The target was the bacterial crossover junction endodeoxyribonuclease RuvC: MIILGLDPGIARTGFGVIDTNTDALFLRCGCLTTGPEQASEDRLQEIGADLEHLIAATKPDRAIVETVLFGNNRKTAMLTAETRGMLLYILRKNKIAVSSLTPLQIKSRLTGYGQASKSQVQHVVTQRLKLTTIPEPDDAADALAAALCIADEPVASLLPA

The starting design was a 73-residue minibinder: DEERERRREKLRRVAERHGFEFEESEHYFKLVKRNEDGSLEAEIELRARNTTRFQIPRGDQDVAQEVLREIER

The site on RuvC comprised a helix carrying Glu46, Asp50 and His53, strand residues Phe15 and Leu27 to Thr33, and loop residues Phe26 and Leu131 to Pro137. All structures and binding changes here came from computational prediction, not measurement.

## Variant 1: Asn50Ser

Binder loop residue Asn50 only grazed target Glu46. Serine there was predicted to be neutral. It made no lasting target contact, and binder Asp62 lost its hydrogen bond to target Thr132. The asparagine probably contributed little.

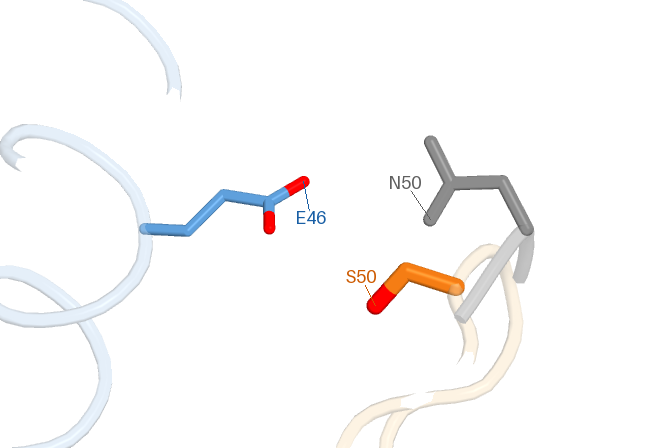
Asn50Ser near target Glu46, with the old side chain gray, the new one orange and the target blue. Dashes in these pictures mark polar contacts in a single prediction; some don't hold up in repeat predictions, and the text doesn't count them.

## Variant 2: Tyr28Glu

On binder strand 2, Tyr28 hydrogen-bonded to target Asp50 and rested against His53. Glutamate was predicted to be strongly deleterious, leaving no reliable docked arrangement. It likely sacrificed aromatic packing while placing a negative charge beside the target's aspartate.

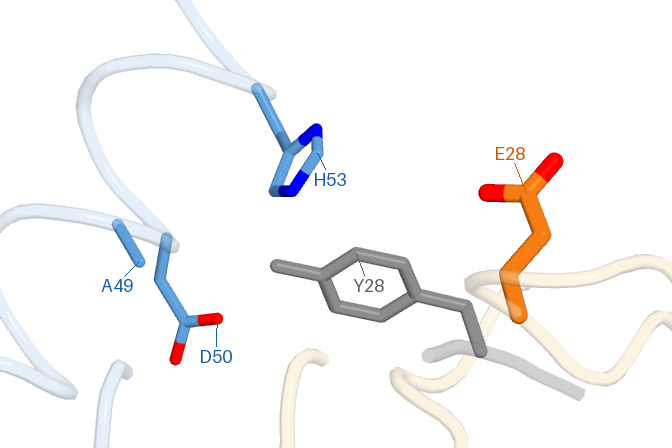
Tyr28Glu beside target Ala49, Asp50 and His53.

## Variant 3: Glu45Thr + Arg58Asp

Binder Glu45, on strand 3, hydrogen-bonded to and packed against target His53, while Arg58, on strand 4, paired backbones with target Leu27. The prediction was strongly deleterious, with no convincing complex. Threonine may have been too short to reach the histidine, but neither mutation was tested alone.

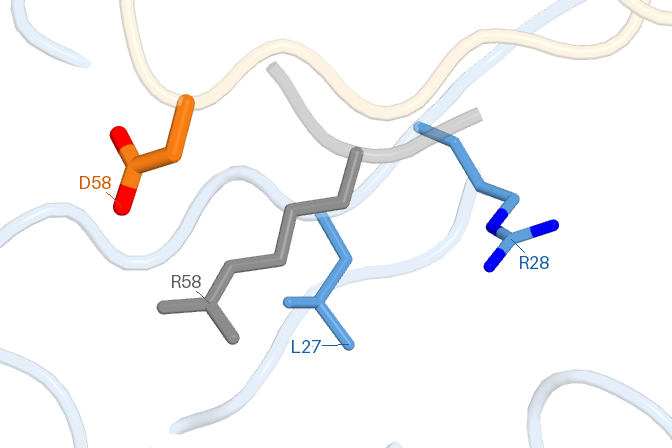
Arg58Asp overlaid on the earlier pose, near target Leu27 and Arg28.

## Variant 4: Arg53Phe + Ile56Phe + Arg58Lys

Binder loop residue Arg53 brushed target Cys31 to Thr33 and Asp50; Ile56 and Arg58 made backbone hydrogen bonds to target Cys29 and Leu27, respectively. Together the mutations were predicted to be neutral. All three new residues made only glancing contacts, and both backbone bonds disappeared. The contacts did not explain this tolerance.

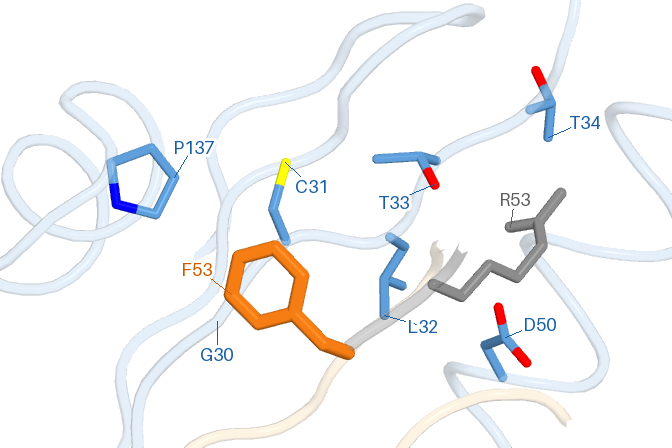
Arg53Phe near target Cys31, Leu32, Thr33 and Asp50.

## Variant 5: Gln65Arg

Gln65, on binder helix 2, lightly touched target Thr133, Pro135 and Glu136. Predicted binding was essentially unchanged. Arginine formed a salt bridge with target Glu136, perhaps adding little because binder Arg69 already paired with that charge.

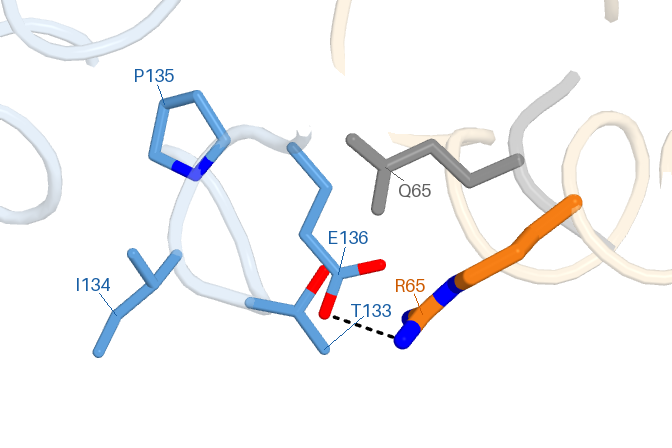
Gln65Arg beside target Thr133 to Glu136.

## Variant 6: Tyr28Phe + Arg47Tyr + Ile56Leu

Binder Arg47, on strand 3, lay against target Glu46 and salt-bridged Asp50. Tyr28 engaged target Asp50 and His53, and Ile56 paired with target Cys29. This combination was predicted to be severely deleterious, and docking became uncertain. Removing both polar partners of target Asp50 was a plausible cause.

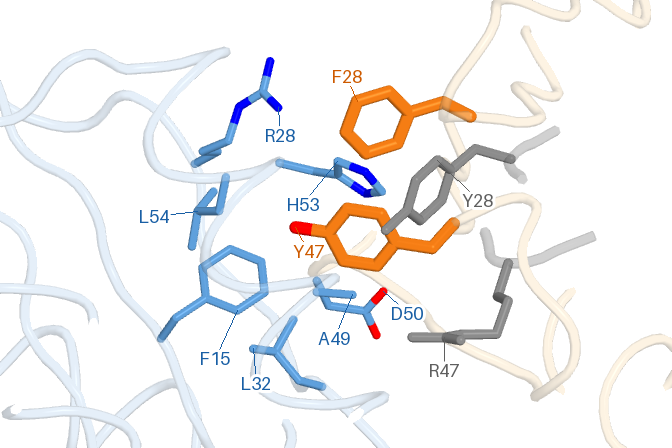
Arg47Tyr and Tyr28Phe around target Leu32, Asp50 and His53.

## Variant 7: Phe54Leu

Phe54, on binder strand 4, skimmed target Phe15, Gly30 and Cys31. Leucine came out neutral in the prediction. It packed and paired backbones with target Cys29, while binder Thr51 gained contacts with target Leu32 and Asp50, suggesting a different but equivalent fit.

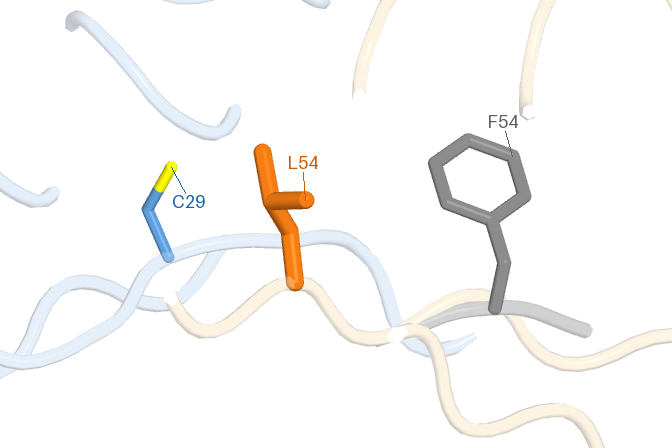
Phe54Leu at target Cys29, with the old binder overlaid on the new pose.

## Variant 8: Arg47Leu + Phe54Leu

Leucines replaced binder Arg47, the salt-bridge partner of target Asp50, and the loosely engaged Phe54. The pair was predicted to be strongly deleterious and gave no dependable complex. Since Phe54Leu alone was neutral, the likely cause was Arg47Leu, which removed a positive charge facing an acidic patch.

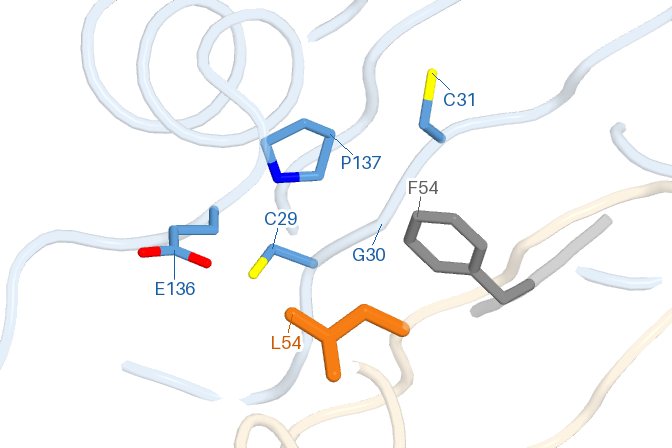
Phe54Leu overlaid on the earlier pose, near target Cys29 to Cys31.

## Variant 9: Gln61Met

On binder helix 2, Gln61 sat against target Phe26 and Leu131. Methionine was predicted to be beneficial, and this variant replaced the starting design as the current lead. Met61 kept both contacts and added target Pro135. Its flexible, nonpolar side chain probably suited this hydrophobic patch better than an amide.

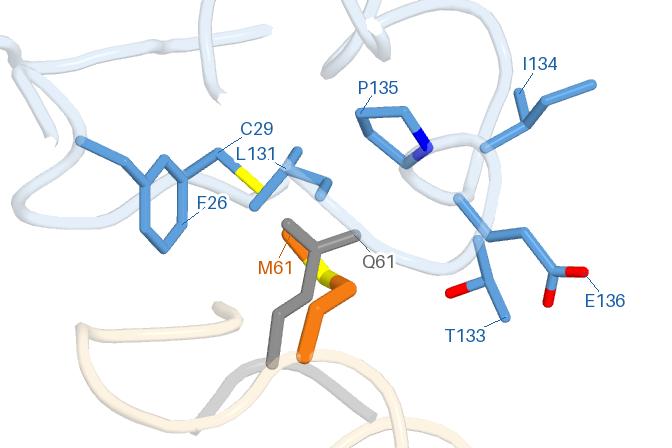
Gln61Met among target Phe26, Leu131 and Pro135.

## Variant 10: Pro57Arg

Pro57, on binder strand 4, leaned on target Arg28. The computed effect was neutral, so the mutation was not kept. Arginine only brushed target Phe26 and Leu27, suggesting that the proline's packing was dispensable.

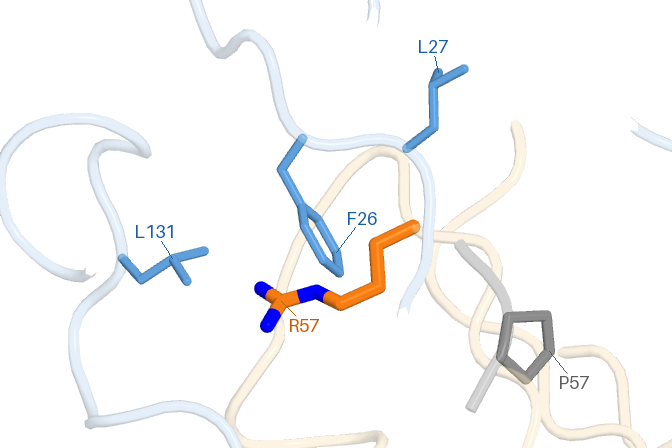
Pro57Arg near target Phe26 and Leu27, with the old binder overlaid on the new pose.

## Variant 11: Asp62Glu

Asp62, on binder helix 2, hydrogen-bonded to target Thr132 and Thr133 and packed against the latter. Lengthening it was predicted to be neutral. Glutamate retained only the Thr132 bond, so this contact with the target loop apparently had some slack.

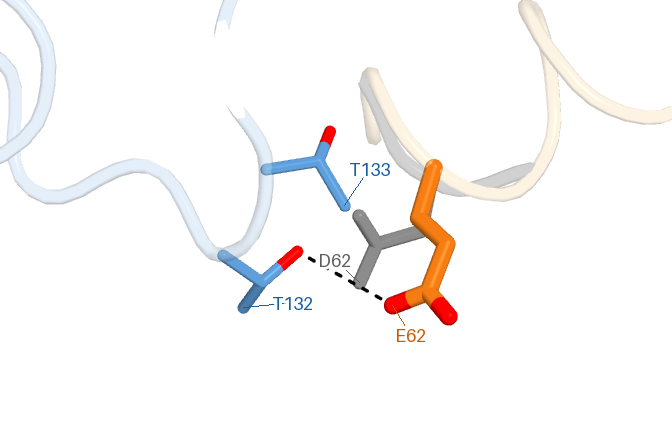
Asp62Glu beside target Thr132 and Thr133.

## Variant 12: Arg53Glu + Ile56Leu + Met61Gln

In the current lead, Arg53 had no stable target contact, Ile56 paired with target Cys29, and Met61 covered the hydrophobic patch. The predicted effect was strongly deleterious. Glu53 reached target Phe15 and Leu56 met target Phe26 and Cys29, but the backbone bond vanished. Gln61 missed target Pro135, and binder Gln65 released target Glu136. Losing methionine probably explained only part of the drop.

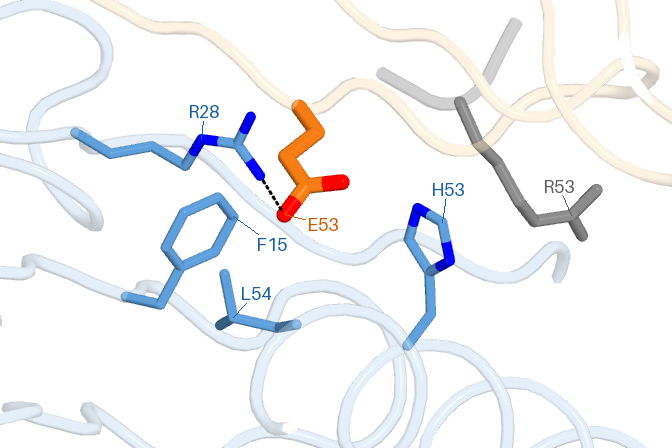
Arg53Glu near target Phe15 and Arg28, with the old binder overlaid on the new pose.

## Variant 13: Arg53Ala + Pro57Arg

Binder Arg53 lacked a steady partner, while Pro57 contacted target Arg28. Predicted to be beneficial, both mutations entered the current lead. Ala53 grazed target Cys31 and Leu32, binder Phe54 settled against target Gly30, and binder Gln55 hydrogen-bonded to target Arg28, although Arg57 brought a like charge near that arginine. Because Pro57Arg alone was neutral, trimming residue 53 likely made the difference, perhaps by letting the adjoining strand settle.

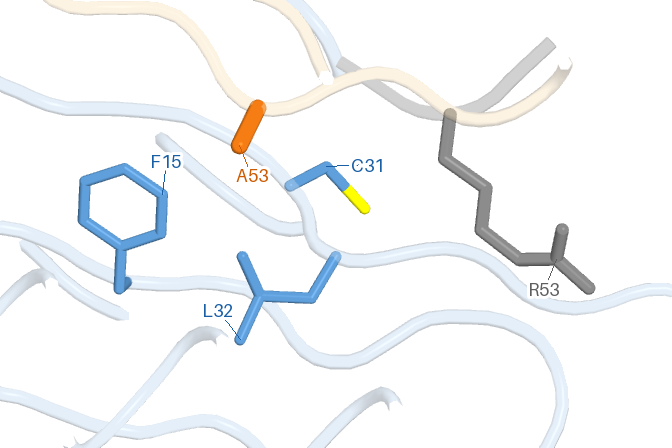
Arg53Ala near target Phe15, Cys31 and Leu32, with the old binder overlaid on the new pose.

## Variant 14: Tyr28Ala + Arg47Tyr + Ala53Thr

Binder Arg47 now salt-bridged target Glu46 and Asp50 and bonded to the Thr33 backbone. Tyr28 held target Asp50 and His53, while Ala53 made only light contact. This set was predicted to be strongly deleterious. Ala28 lost contact, Tyr47 merely packed against target Asp50, and binder Glu45 left target His53. New hydrogen bonds from Thr53 to target Thr33 apparently could not compensate.

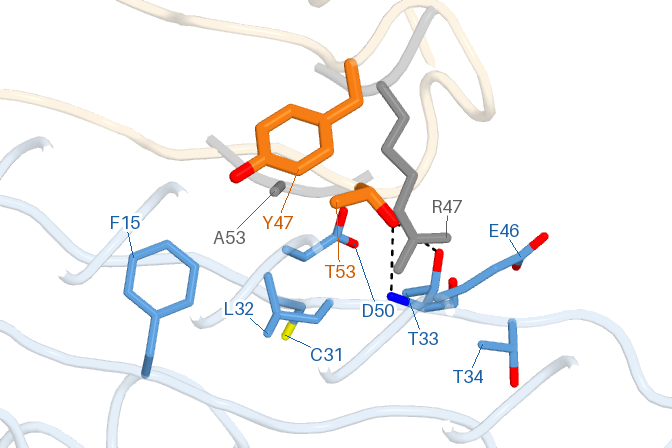
Arg47Tyr and Ala53Thr near target Thr33, Glu46 and Asp50.

## Variant 15: Tyr28Gly + Glu45Gln + Arg69Gln

Binder Tyr28 and Glu45 both contacted target His53, and Arg69, on helix 2, salt-bridged target Glu136. A large deleterious effect was predicted, with no trustworthy placement of the binder. Both ends of the interface may have weakened, though the individual effects could not be separated.

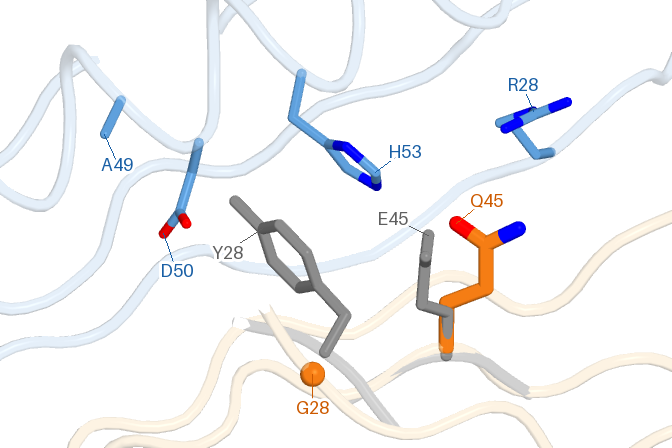
Tyr28Gly and Glu45Gln overlaid on the earlier pose, near target Asp50 and His53.

## Variant 16: Arg47Val + Asp62Ala

Binder Arg47 engaged the target's acidic helix, and Asp62 contacted target Thr132 and Thr133. The mutations were predicted to be deleterious. Ala62 still touched both threonines, but Val47 had no stable partner, and binder Tyr28 and Glu45 lost their hydrogen bonds to the helix. That pattern tentatively implicated position 47.

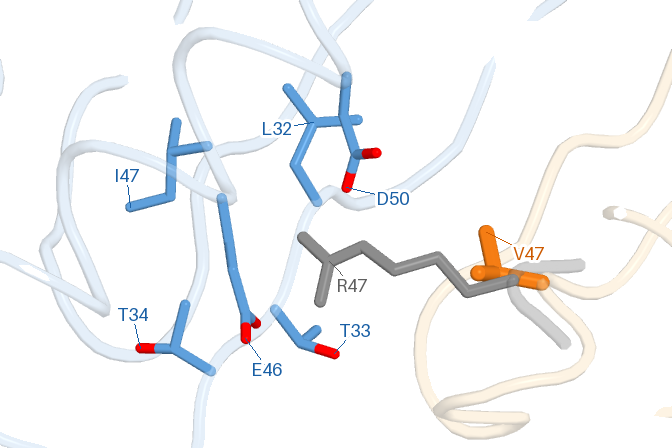
Arg47Val near target Thr33, Glu46 and Asp50.

## Variant 17: Arg47Lys + Ile56Ser + Arg58Ala

Binder Arg47 bridged target Glu46 and Asp50, Ile56 now rested on target Phe26, and Arg58 had no persistent contact. The trio was predicted to be strongly beneficial and joined the current lead.

The binder shifted. Lys47 kept the salt bridge to target Asp50, Ser56 met target Phe15 and hydrogen-bonded to Arg28, and Ala58 packed against that same arginine. Binder Glu43 gained a salt bridge to it too, while Ala53 paired backbones with target Thr33. Smaller side chains and less positive charge near target Arg28 may have allowed a better fit, but no single mutation could be credited.

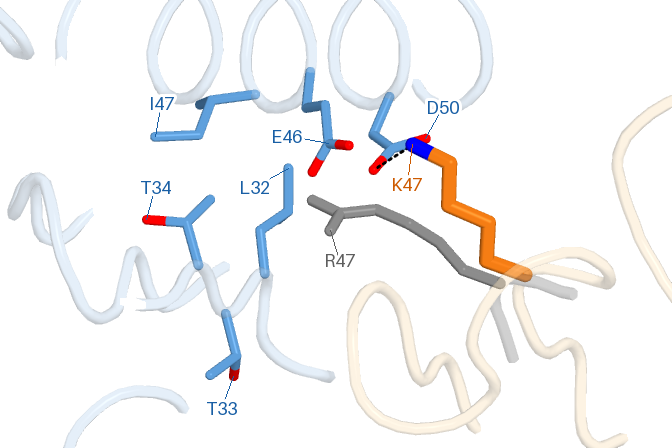
Arg47Lys near target Thr33, Glu46 and Asp50.

## Variant 18: Glu45Lys + Asp62Trp

Binder Glu45 held target His53, and Asp62 lay against target Thr132 and Thr133. The prediction was strongly deleterious, without a well-defined complex. Charge reversal beside the histidine, bulk against the loop, or both could have been responsible.

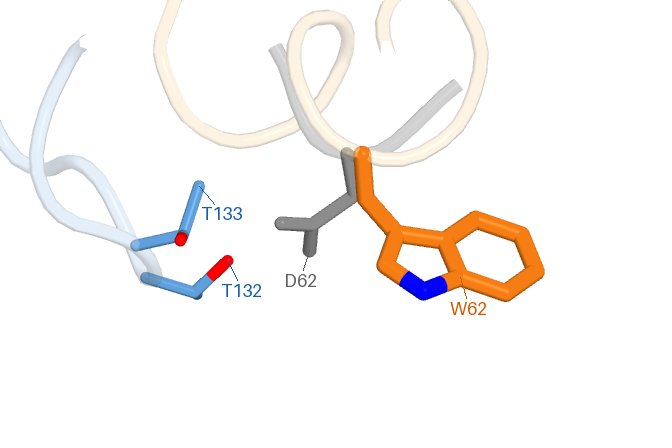
Asp62Trp overlaid on the earlier pose, beside target Thr132 and Thr133.

## What the target favored

The best design was variant 17, carrying Arg47Lys + Arg53Ala + Ile56Ser + Pro57Arg + Arg58Ala + Gln61Met and predicted to bind far better than the start: DEERERRREKLRRVAERHGFEFEESEHYFKLVKRNEDGSLEAEIELKARNTTAFQSRAGDMDVAQEVLREIER

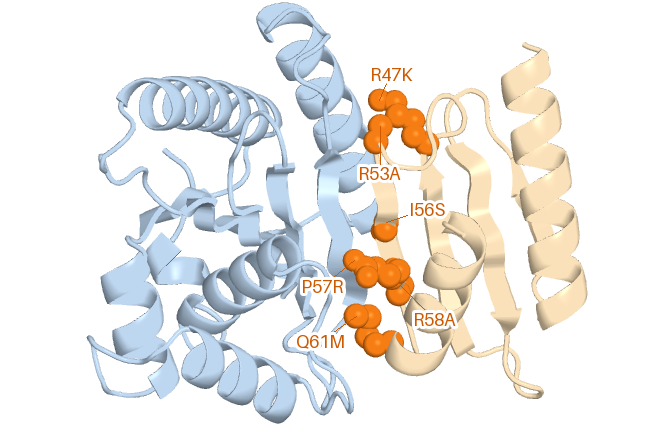
The final complex, with the target pale blue, the binder pale orange and the mutated side chains as orange spheres.

Against the target helix, the predictions favored binder Tyr28 and Glu45 around target His53, plus lysine or arginine at position 47 facing target Asp50. At binder position 61, they preferred methionine to glutamine for the patch formed by target Phe26, Leu131 and Pro135.

Between those anchors, they favored small residues at binder positions 53, 56 and 58, though these arose only in combinations. In that arrangement, binder residues 53, 55 and 57 paired backbones with target Thr33, Cys31 and Cys29, and binder Phe54 packed against target Phe15 and Leu32.

The changes to avoid were replacing binder Tyr28 or Glu45 and removing the charge at position 47. Every variant that did so was predicted to be deleterious, even when it gained contacts elsewhere, although most carried other mutations too.